Q: The target is bacterial 6-carboxy-5,6,7,8-tetrahydropterin synthase: MIYVTRREVFSASHRLYNERWSDEKNEEVFGKCNNLYGHGHNYVLEITVAGNIDPETGYVIDTKLLKWIIRKNIIEKVDHKHLNLDVDFMKGIIPTAENIAVAFWNQIINKIPSGKLYSIKLYETENNYFEYKG

The starting nanobody, numbered sequentially along its chain, is: EVQLVESGGGLVQAGGSLRLFCAASGFTISSYAVAWLRQAPGKRREWVALIAIDGSTYYADSVKDRFTISRDNAKNTVSLQMNSLKPEDTAIYFCARSTDDGGMLWGQGTQVTVSS

Structure prediction before any mutation:
């Protein structure tokens, strides 16, 4: 079993806000992340495909193809965007790192032509990541 | 039996066009992402185009704006329209889909030869 990881970086802003809650509860639960005008992160995204080496190609997955799947379905839609306002697949989703990782998985799970999507890791800071494995 | 069969290859002069077909049997082609790859003599197979389950399409930079991948669900086929062909497009062209174990199911290939 070989694991192939593509790493991408992007910048985005977001606000953590539950529209069902009062302003006071939102401030209590989310604190600074509830700032009305949002705040930003420089995210690192790592997407891992697992599989066996295909004897005809020598690949698990063509890495140029993996790049374009990730860029067209995720990076080009979120880079320099407000996740609450500018990203249709985030509509109605509180953009915590956990929810973002699940949403990114759903954007590409049905587009992987060889291997299987194994994990998505999302870093909001260099020291921590959030991992979703489906 | 589950199969992919490529057809439509041949000899064409530079600047010409060809349309390749990939016929699926034993499965519904629209249930899978399907790719075209090509292999020139002495080279590894390289990705050319992909059509995803939802119909979105992706192309290698070397063929973008010249090749168009499409799917016909009624005929259970995927096709590759190749325009403005160049001698460097000469290769055996394969269609492929994923398998449940993460591998690829391949056709036998169809030869495309572009003469200068």
């Amino acid at each position: 079993m070989i694991y192939v990881t593509r790493r991408e970086v992007f910048s985005a802003s977001h606000r953590l806000y539950n529209e069902r809650w009062s302003d006071e509860k939102n401030e209590e639960v989310f604190g600074k992340c509830n700032n009305l005008y949002g705040h930003g992160h420089n995210y690192v995204l790592e997407i891992t495909v697992a599989g066996n080496i295909d004897p005809e190609t020598g690949y698990v997955i063509d890495t140029k193809l993996l790049k374009w799947i990730i860029r067209k379905n995720i990076i080009e839609k979120v880079d320099h965007k407000h996740l609450n306002l500018d990203v249709d697949f985030m509509k109605g989703i509180i953009p915590t790192a956990e929810n973002i990782a699940v949403a990114f998985w759903n954007q590409i799970i049905n587009k992987i032509p060889s291997g299987k999507l194994y994990s998505i890791k999302l870093y909001e800071t260099e020291n921590n990541y959030f991992e979703y494995k489906g | 039996e589950v199969q992919l069969v490529e057809s439509g290859g041949g000899l064409v002069q530079a600047g010409g066009s060809l349309r390749l077909f990939c016929a699926a049997s034993g499965f519904t082609i629209s249930s899978y992402a399907v790719a075209w790859l090509r292999q020139a003599p002495g080279k590894r197979r390289e990705w050319v185009a992909l059509i995803a389950i939802d119909g979105s399409t992706y192309y290698a930079d070397s063929v973008k704006d010249r090749f168009t991948i499409s799917r016909d669900n009624a005929k259970n086929t995927v096709s590759l329209q190749m325009n403005s062909l160049k001698p460097e497009d000469t290769a055996i062209y394969f269609c492929a889909r994923s398998t449940d174990d993460g591998g690829m199911l391949w056709g036998q290939g169809t030869q495309v030869t572009v003469s200068s």

A: All structures and binding effects here come from computational prediction, with no laboratory measurement behind them.

Q: True or false: the nanobody mutant R97Y would outperform its parent, the starting design.

A: False, it is predicted to underperform. R97 in CDR3 only grazes target P113, and with tyrosine there the complex cannot be placed reliably. So faint a contact does not explain the loss.

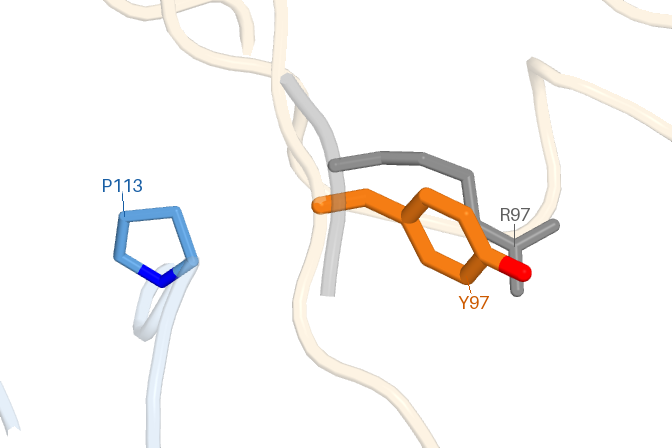
R97Y beside target P113, with the old side chain gray, the new one orange and target residues blue. Each close-up shows one of several predicted models, with close polar atoms joined by dashes; the discussion ignores those that don't recur across predictions.

Q: Would you expect D100Y to destabilise the complex?

A: Yes, the predicted destabilisation is large. D100 in CDR3 makes a backbone hydrogen bond to target K116, and the mutant has no dependable binding mode. Exchanging a small acid for an aromatic ring may cost a helpful negative charge near that lysine.

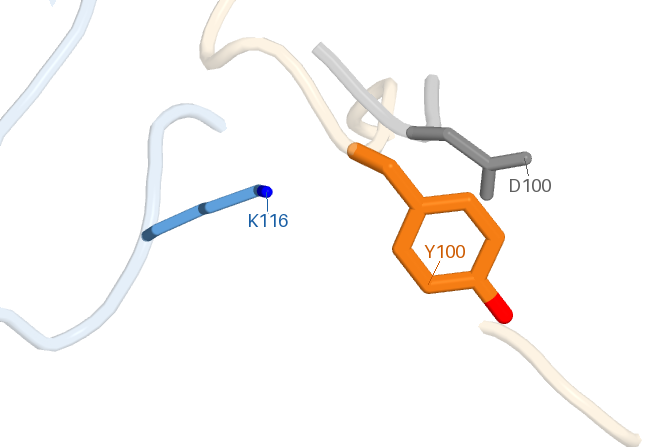
D100Y with target K116.

Q: Should D101H be considered a downgrade from the parent?

A: Yes, a predicted downgrade. D101 in CDR3 just brushes target K116, and the histidine mutant's placement is uncertain. Again an acid near the lysine is removed, so charge may matter even without close contact.

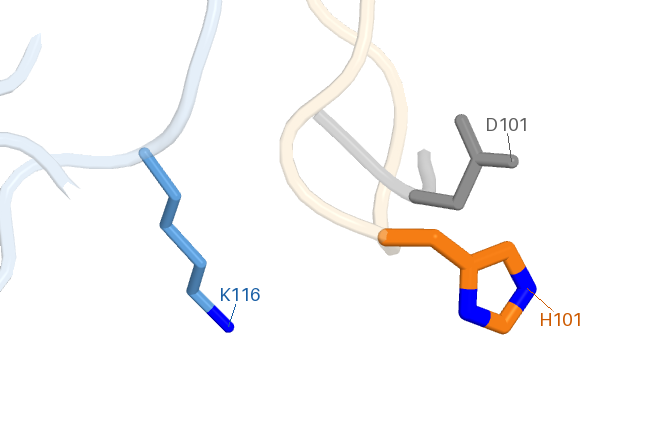
D101H with target K116.

Q: What verdict would you give the nanobody substitution D54S?

A: Very unfavourable; predicted binding drops sharply. The binder's D54, in CDR2, forms a salt bridge with target K111. Serine is short and neutral, so it cannot replace that pairing, which probably explains why no convincing complex emerges.

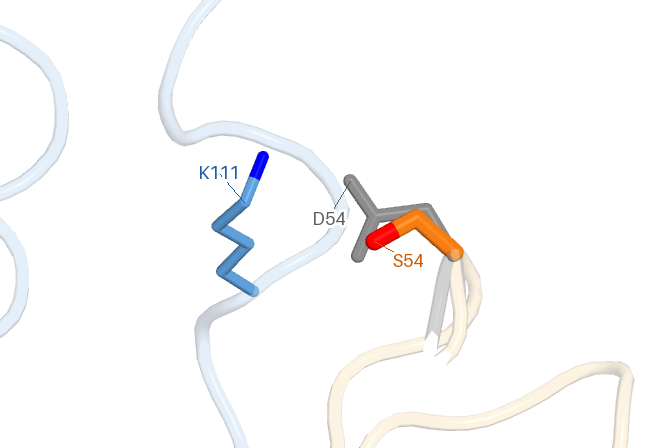
Binder D54S with target K111.

Q: True or false: S98E would bind better than the parent.

A: False, it is predicted to do far worse. S98 in CDR3 shares a backbone-to-backbone hydrogen bond with target P113, and the mutant finds no reliable fit. Where two main chains come this close, a long, charged side chain may have no room.

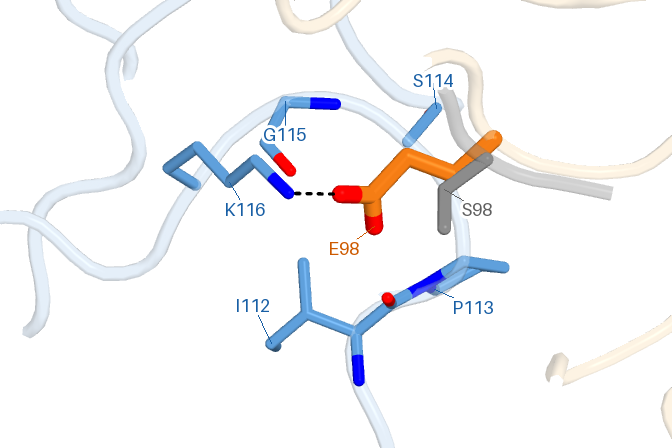
S98E with the target stretch from I112 to K116.

Q: Would you expect S98L+M104L to destabilise the complex?

A: Yes, the modelled complex is likely destabilised. In the parent's CDR3, S98 bonds to the backbone of target P113 and M104 rests against target S114. With both leucines, the arrangement becomes uncertain. Crowding at 98 is plausible, but either substitution could be responsible.

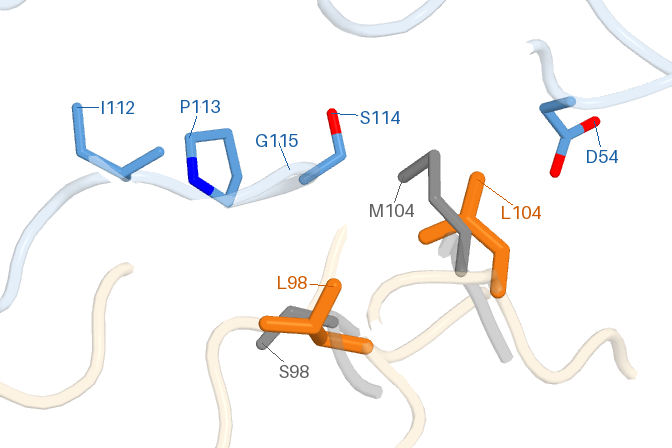
S98L+M104L with target D54 and I112 to G115.

Q: Is S56F a downgrade?

A: No, essentially a lateral move in the predictions. S56 in CDR2 hardly meets target K111, whereas phenylalanine packs against it. A ring can lie along a lysine's hydrocarbon stem, but the added contact brings no evident benefit, and the parent keeps serine.

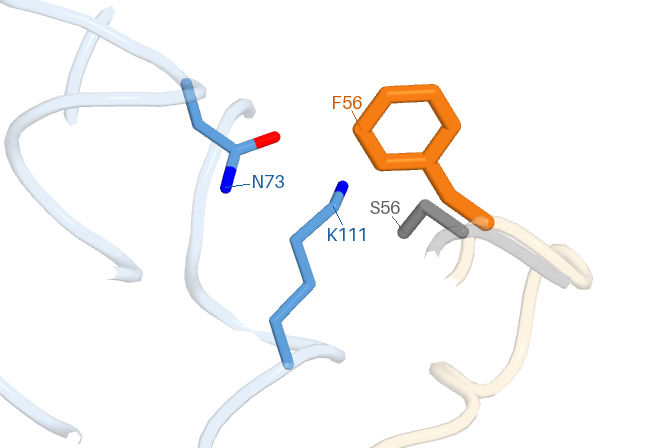
S56F with target N73 and K111.

Q: What is your verdict on D100E?

A: Neutral; predicted binding is about flat. Glutamate preserves both the negative charge and the backbone hydrogen bond to target K116. Set beside D100Y, this suggests that the position favours an acid and tolerates a little extra length. The starting design remains the parent.

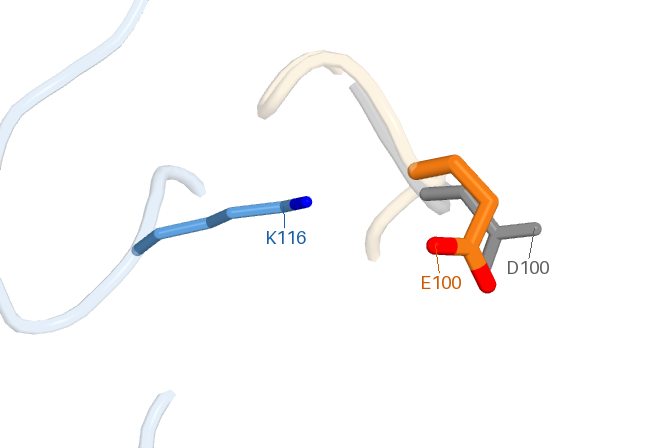
D100E with target K116.

Q: True or false: R97S+G103M would outperform the parent.

A: False, it is expected to fall far short. These CDR3 residues make only glancing contacts, R97 with target P113 and G103 with target S114, yet the mutant has no trustworthy placement. Losing arginine's support or glycine's flexibility could reshape the loop, though the two effects cannot be separated.

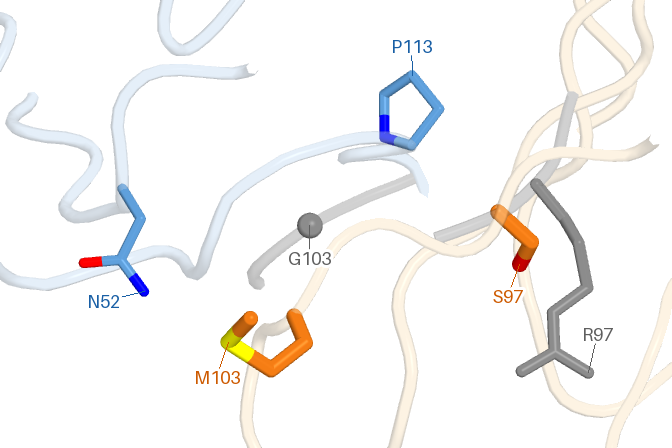
R97S+G103M with target N52 and P113.

Q: Would you expect M104T to destabilise the complex?

A: No, the complex is predicted to be stabilised. Methionine packs against target S114, while the shorter threonine lightly touches target D54, V60, P113 and S114. Elsewhere, binder A35 now packs on target P113, and binder R45 and W47 gain backbone hydrogen bonds to target Y59 and D62, respectively. Binder G102 loses its backbone bond to target G115. The smaller, polar side chain may let the nanobody settle more snugly. This mutant becomes the parent.

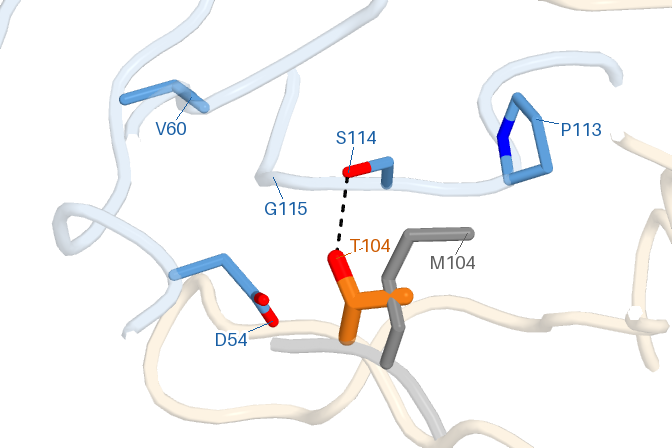
M104T with target D54, V60, P113, S114 and G115.

Q: Should A52G+S98A be considered a downgrade from that parent?

A: No, a predicted upgrade. In CDR2, A52 packs against target K111, while glycine only skims target N110 and K111. A98 keeps serine's backbone bond to target P113 and its packing on P113 and S114. Binder Y58 also gains a hydrogen bond to target K111. Trimming side chains may ease a tight fit, but neither substitution can be credited alone. Both are carried forward alongside M104T.

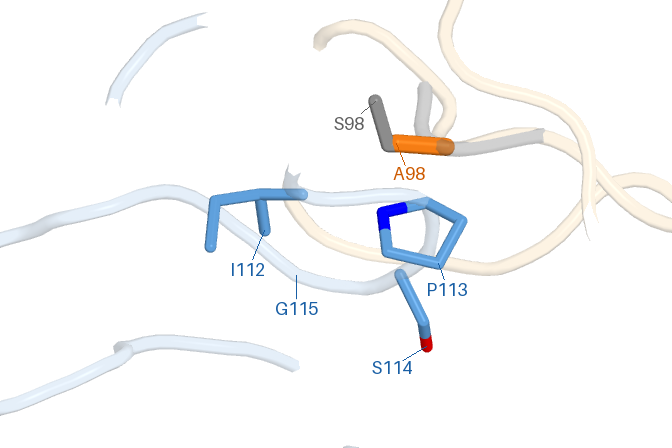
S98A with target I112, P113, S114 and G115.

Q: What verdict would you give G52Q+Y58V?

A: Unfavourable; predicted binding goes down. Both positions lie in CDR2. Unlike glycine, Q52 hydrogen-bonds to target N73 and packs on K111. Y58 packs on target K72, N73 and K111 and hydrogen-bonds to the latter two, whereas valine only packs on W68 and K72.

Binder R44 and W47 gain packing on target Y59 and K64, respectively, but binder A33 leaves target P113 and binder I53 loses its backbone bond to target N110. Glutamine may push the loop out of place, or valine may be too small. The parent is unchanged.

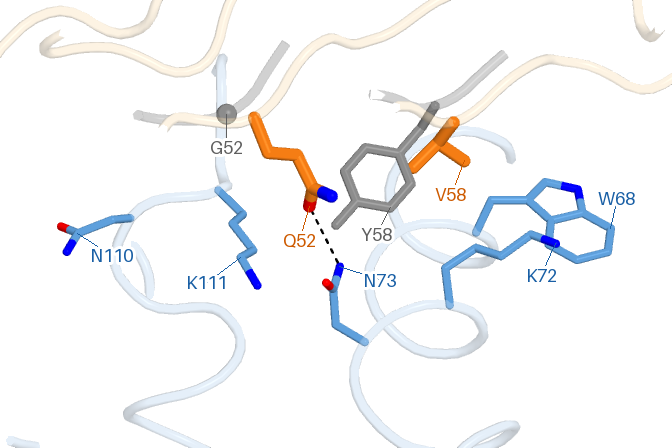
G52Q+Y58V with target W68, K72, N73, N110 and K111.

Q: True or false: T104P would outperform the parent.

A: False, it is predicted to be much weaker. In the current parent, T104 hydrogen-bonds to target S114, whereas proline packs against target D54 instead. Binder R44 gains contact with target Y59, and binder G102 recovers its backbone bond to target G115, but these do not compensate. Proline has neither a hydroxyl nor a backbone NH and restricts the chain, which probably suits this part of CDR3 poorly.

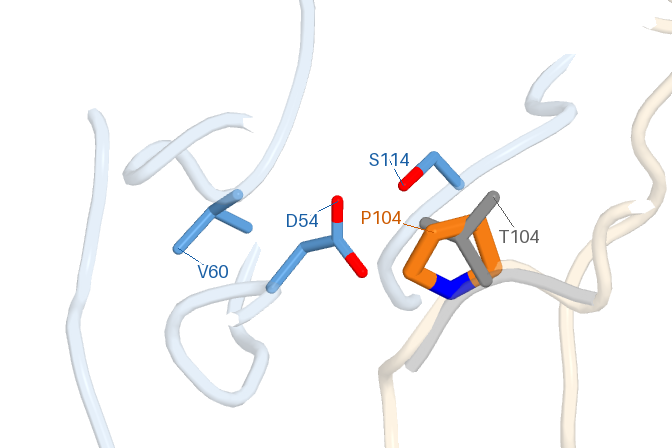
T104P with target D54, V60 and S114.

Q: Would you expect R97Y to destabilise the complex in the current parent?

A: Yes, and severely, according to the prediction. Arginine and tyrosine both make only marginal contact with target P113, so the contacts offer no explanation. Since every mutant lacking R97 fares worse, it may help hold CDR3 in shape.

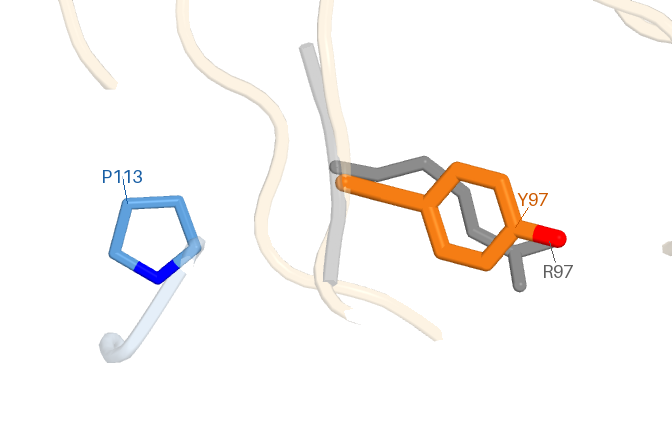
R97Y in the current parent, with target P113.

Q: Is S56Y a downgrade?

A: Yes, a downgrade in predicted binding. Tyrosine, like serine, scarcely reaches target K111, leaving the cause unclear. Together with the neutral S56F in an earlier parent, this suggests that a ring has little to offer here. Serine stays.

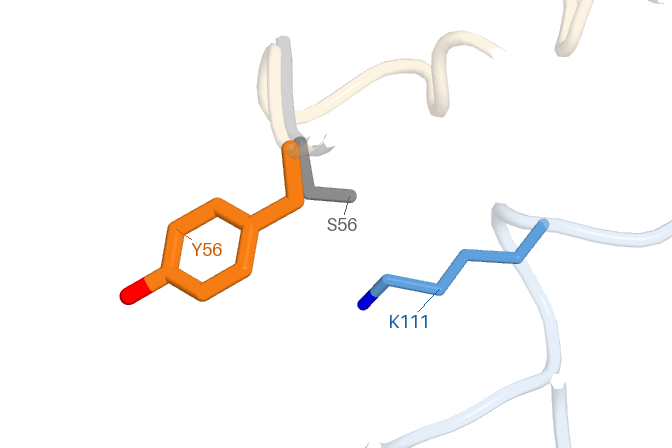
S56Y with target K111.

Q: What is your verdict on Y58I?

A: Favourable; predicted binding goes up. Tyrosine's hydrogen bonds to target N73 and K111 disappear, and isoleucine packs against W68, I69 and K72 on the target's helix. Binder S56 now hydrogen-bonds to target K111, and binder W47 gains packing on target K64. A branched hydrocarbon appears to suit this largely nonpolar patch. The earlier valine does not reach I69, although its pairing with G52Q prevents a clean comparison. Y58I is kept.

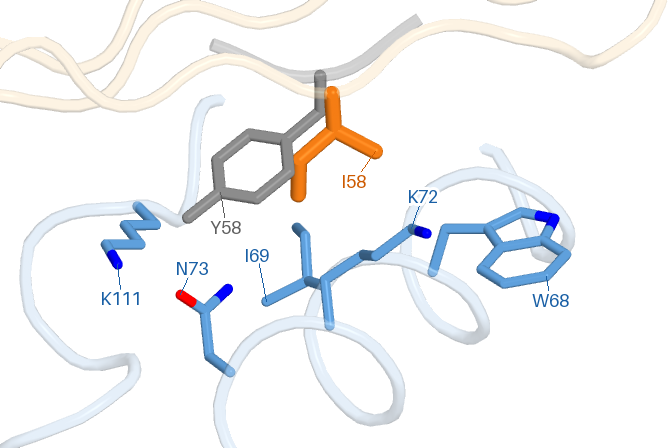
Y58I with target W68, I69, K72, N73 and K111.

Q: Which design is best overall?

A: It is A52G+Y58I+S98A+M104T, which has a confidently modelled interface and is predicted to bind far better than the start: EVQLVESGGGLVQAGGSLRLFCAASGFTISSYAVAWLRQAPGKRREWVALIGIDGSTIYADSVKDRFTISRDNAKNTVSLQMNSLKPEDTAIYFCARATDDGGTLWGQGTQVTVSS

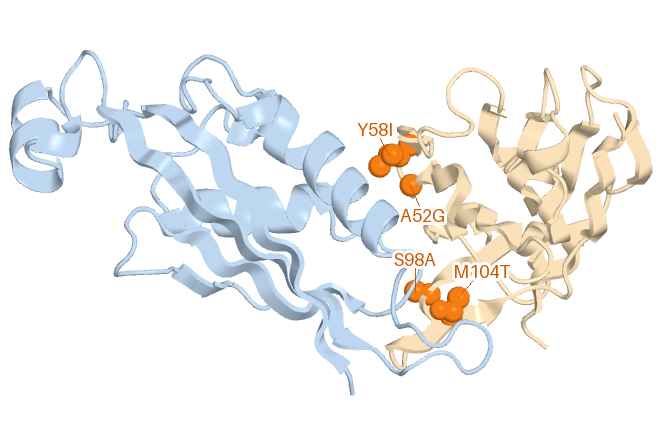
The final complex, with the target pale blue, the binder pale orange and side chains that differ from the start as orange spheres.

Q: What does this target want from a binder?

A: The predictions favour hydrophobic cover for the target's helix around L65, W68 and I69, supplied by binder W47, L50 and I58. Binder R45 and W106 engage the target loop around D54, E56 and T57, though substitutions at 45, 47, 50 and 106 remain untested. At target K111, the favoured partners are an acid at binder position 54 and a small hydrogen-bonding serine at 56.

Along target P113 to K116, the predictions favour close backbone pairing with CDR3, with alanine at 98, threonine at 104 and acids at 100 and 101. R97 is worth keeping despite its minimal contact. Glycines at 52 and 103 also belong to the best design, although their individual effects are not isolated.

The things to avoid are removing those acids, proline at 104, tyrosine at 56 and probably bulk at 98. Added contacts alone are a poor guide, since every predicted gain here comes with smaller side chains.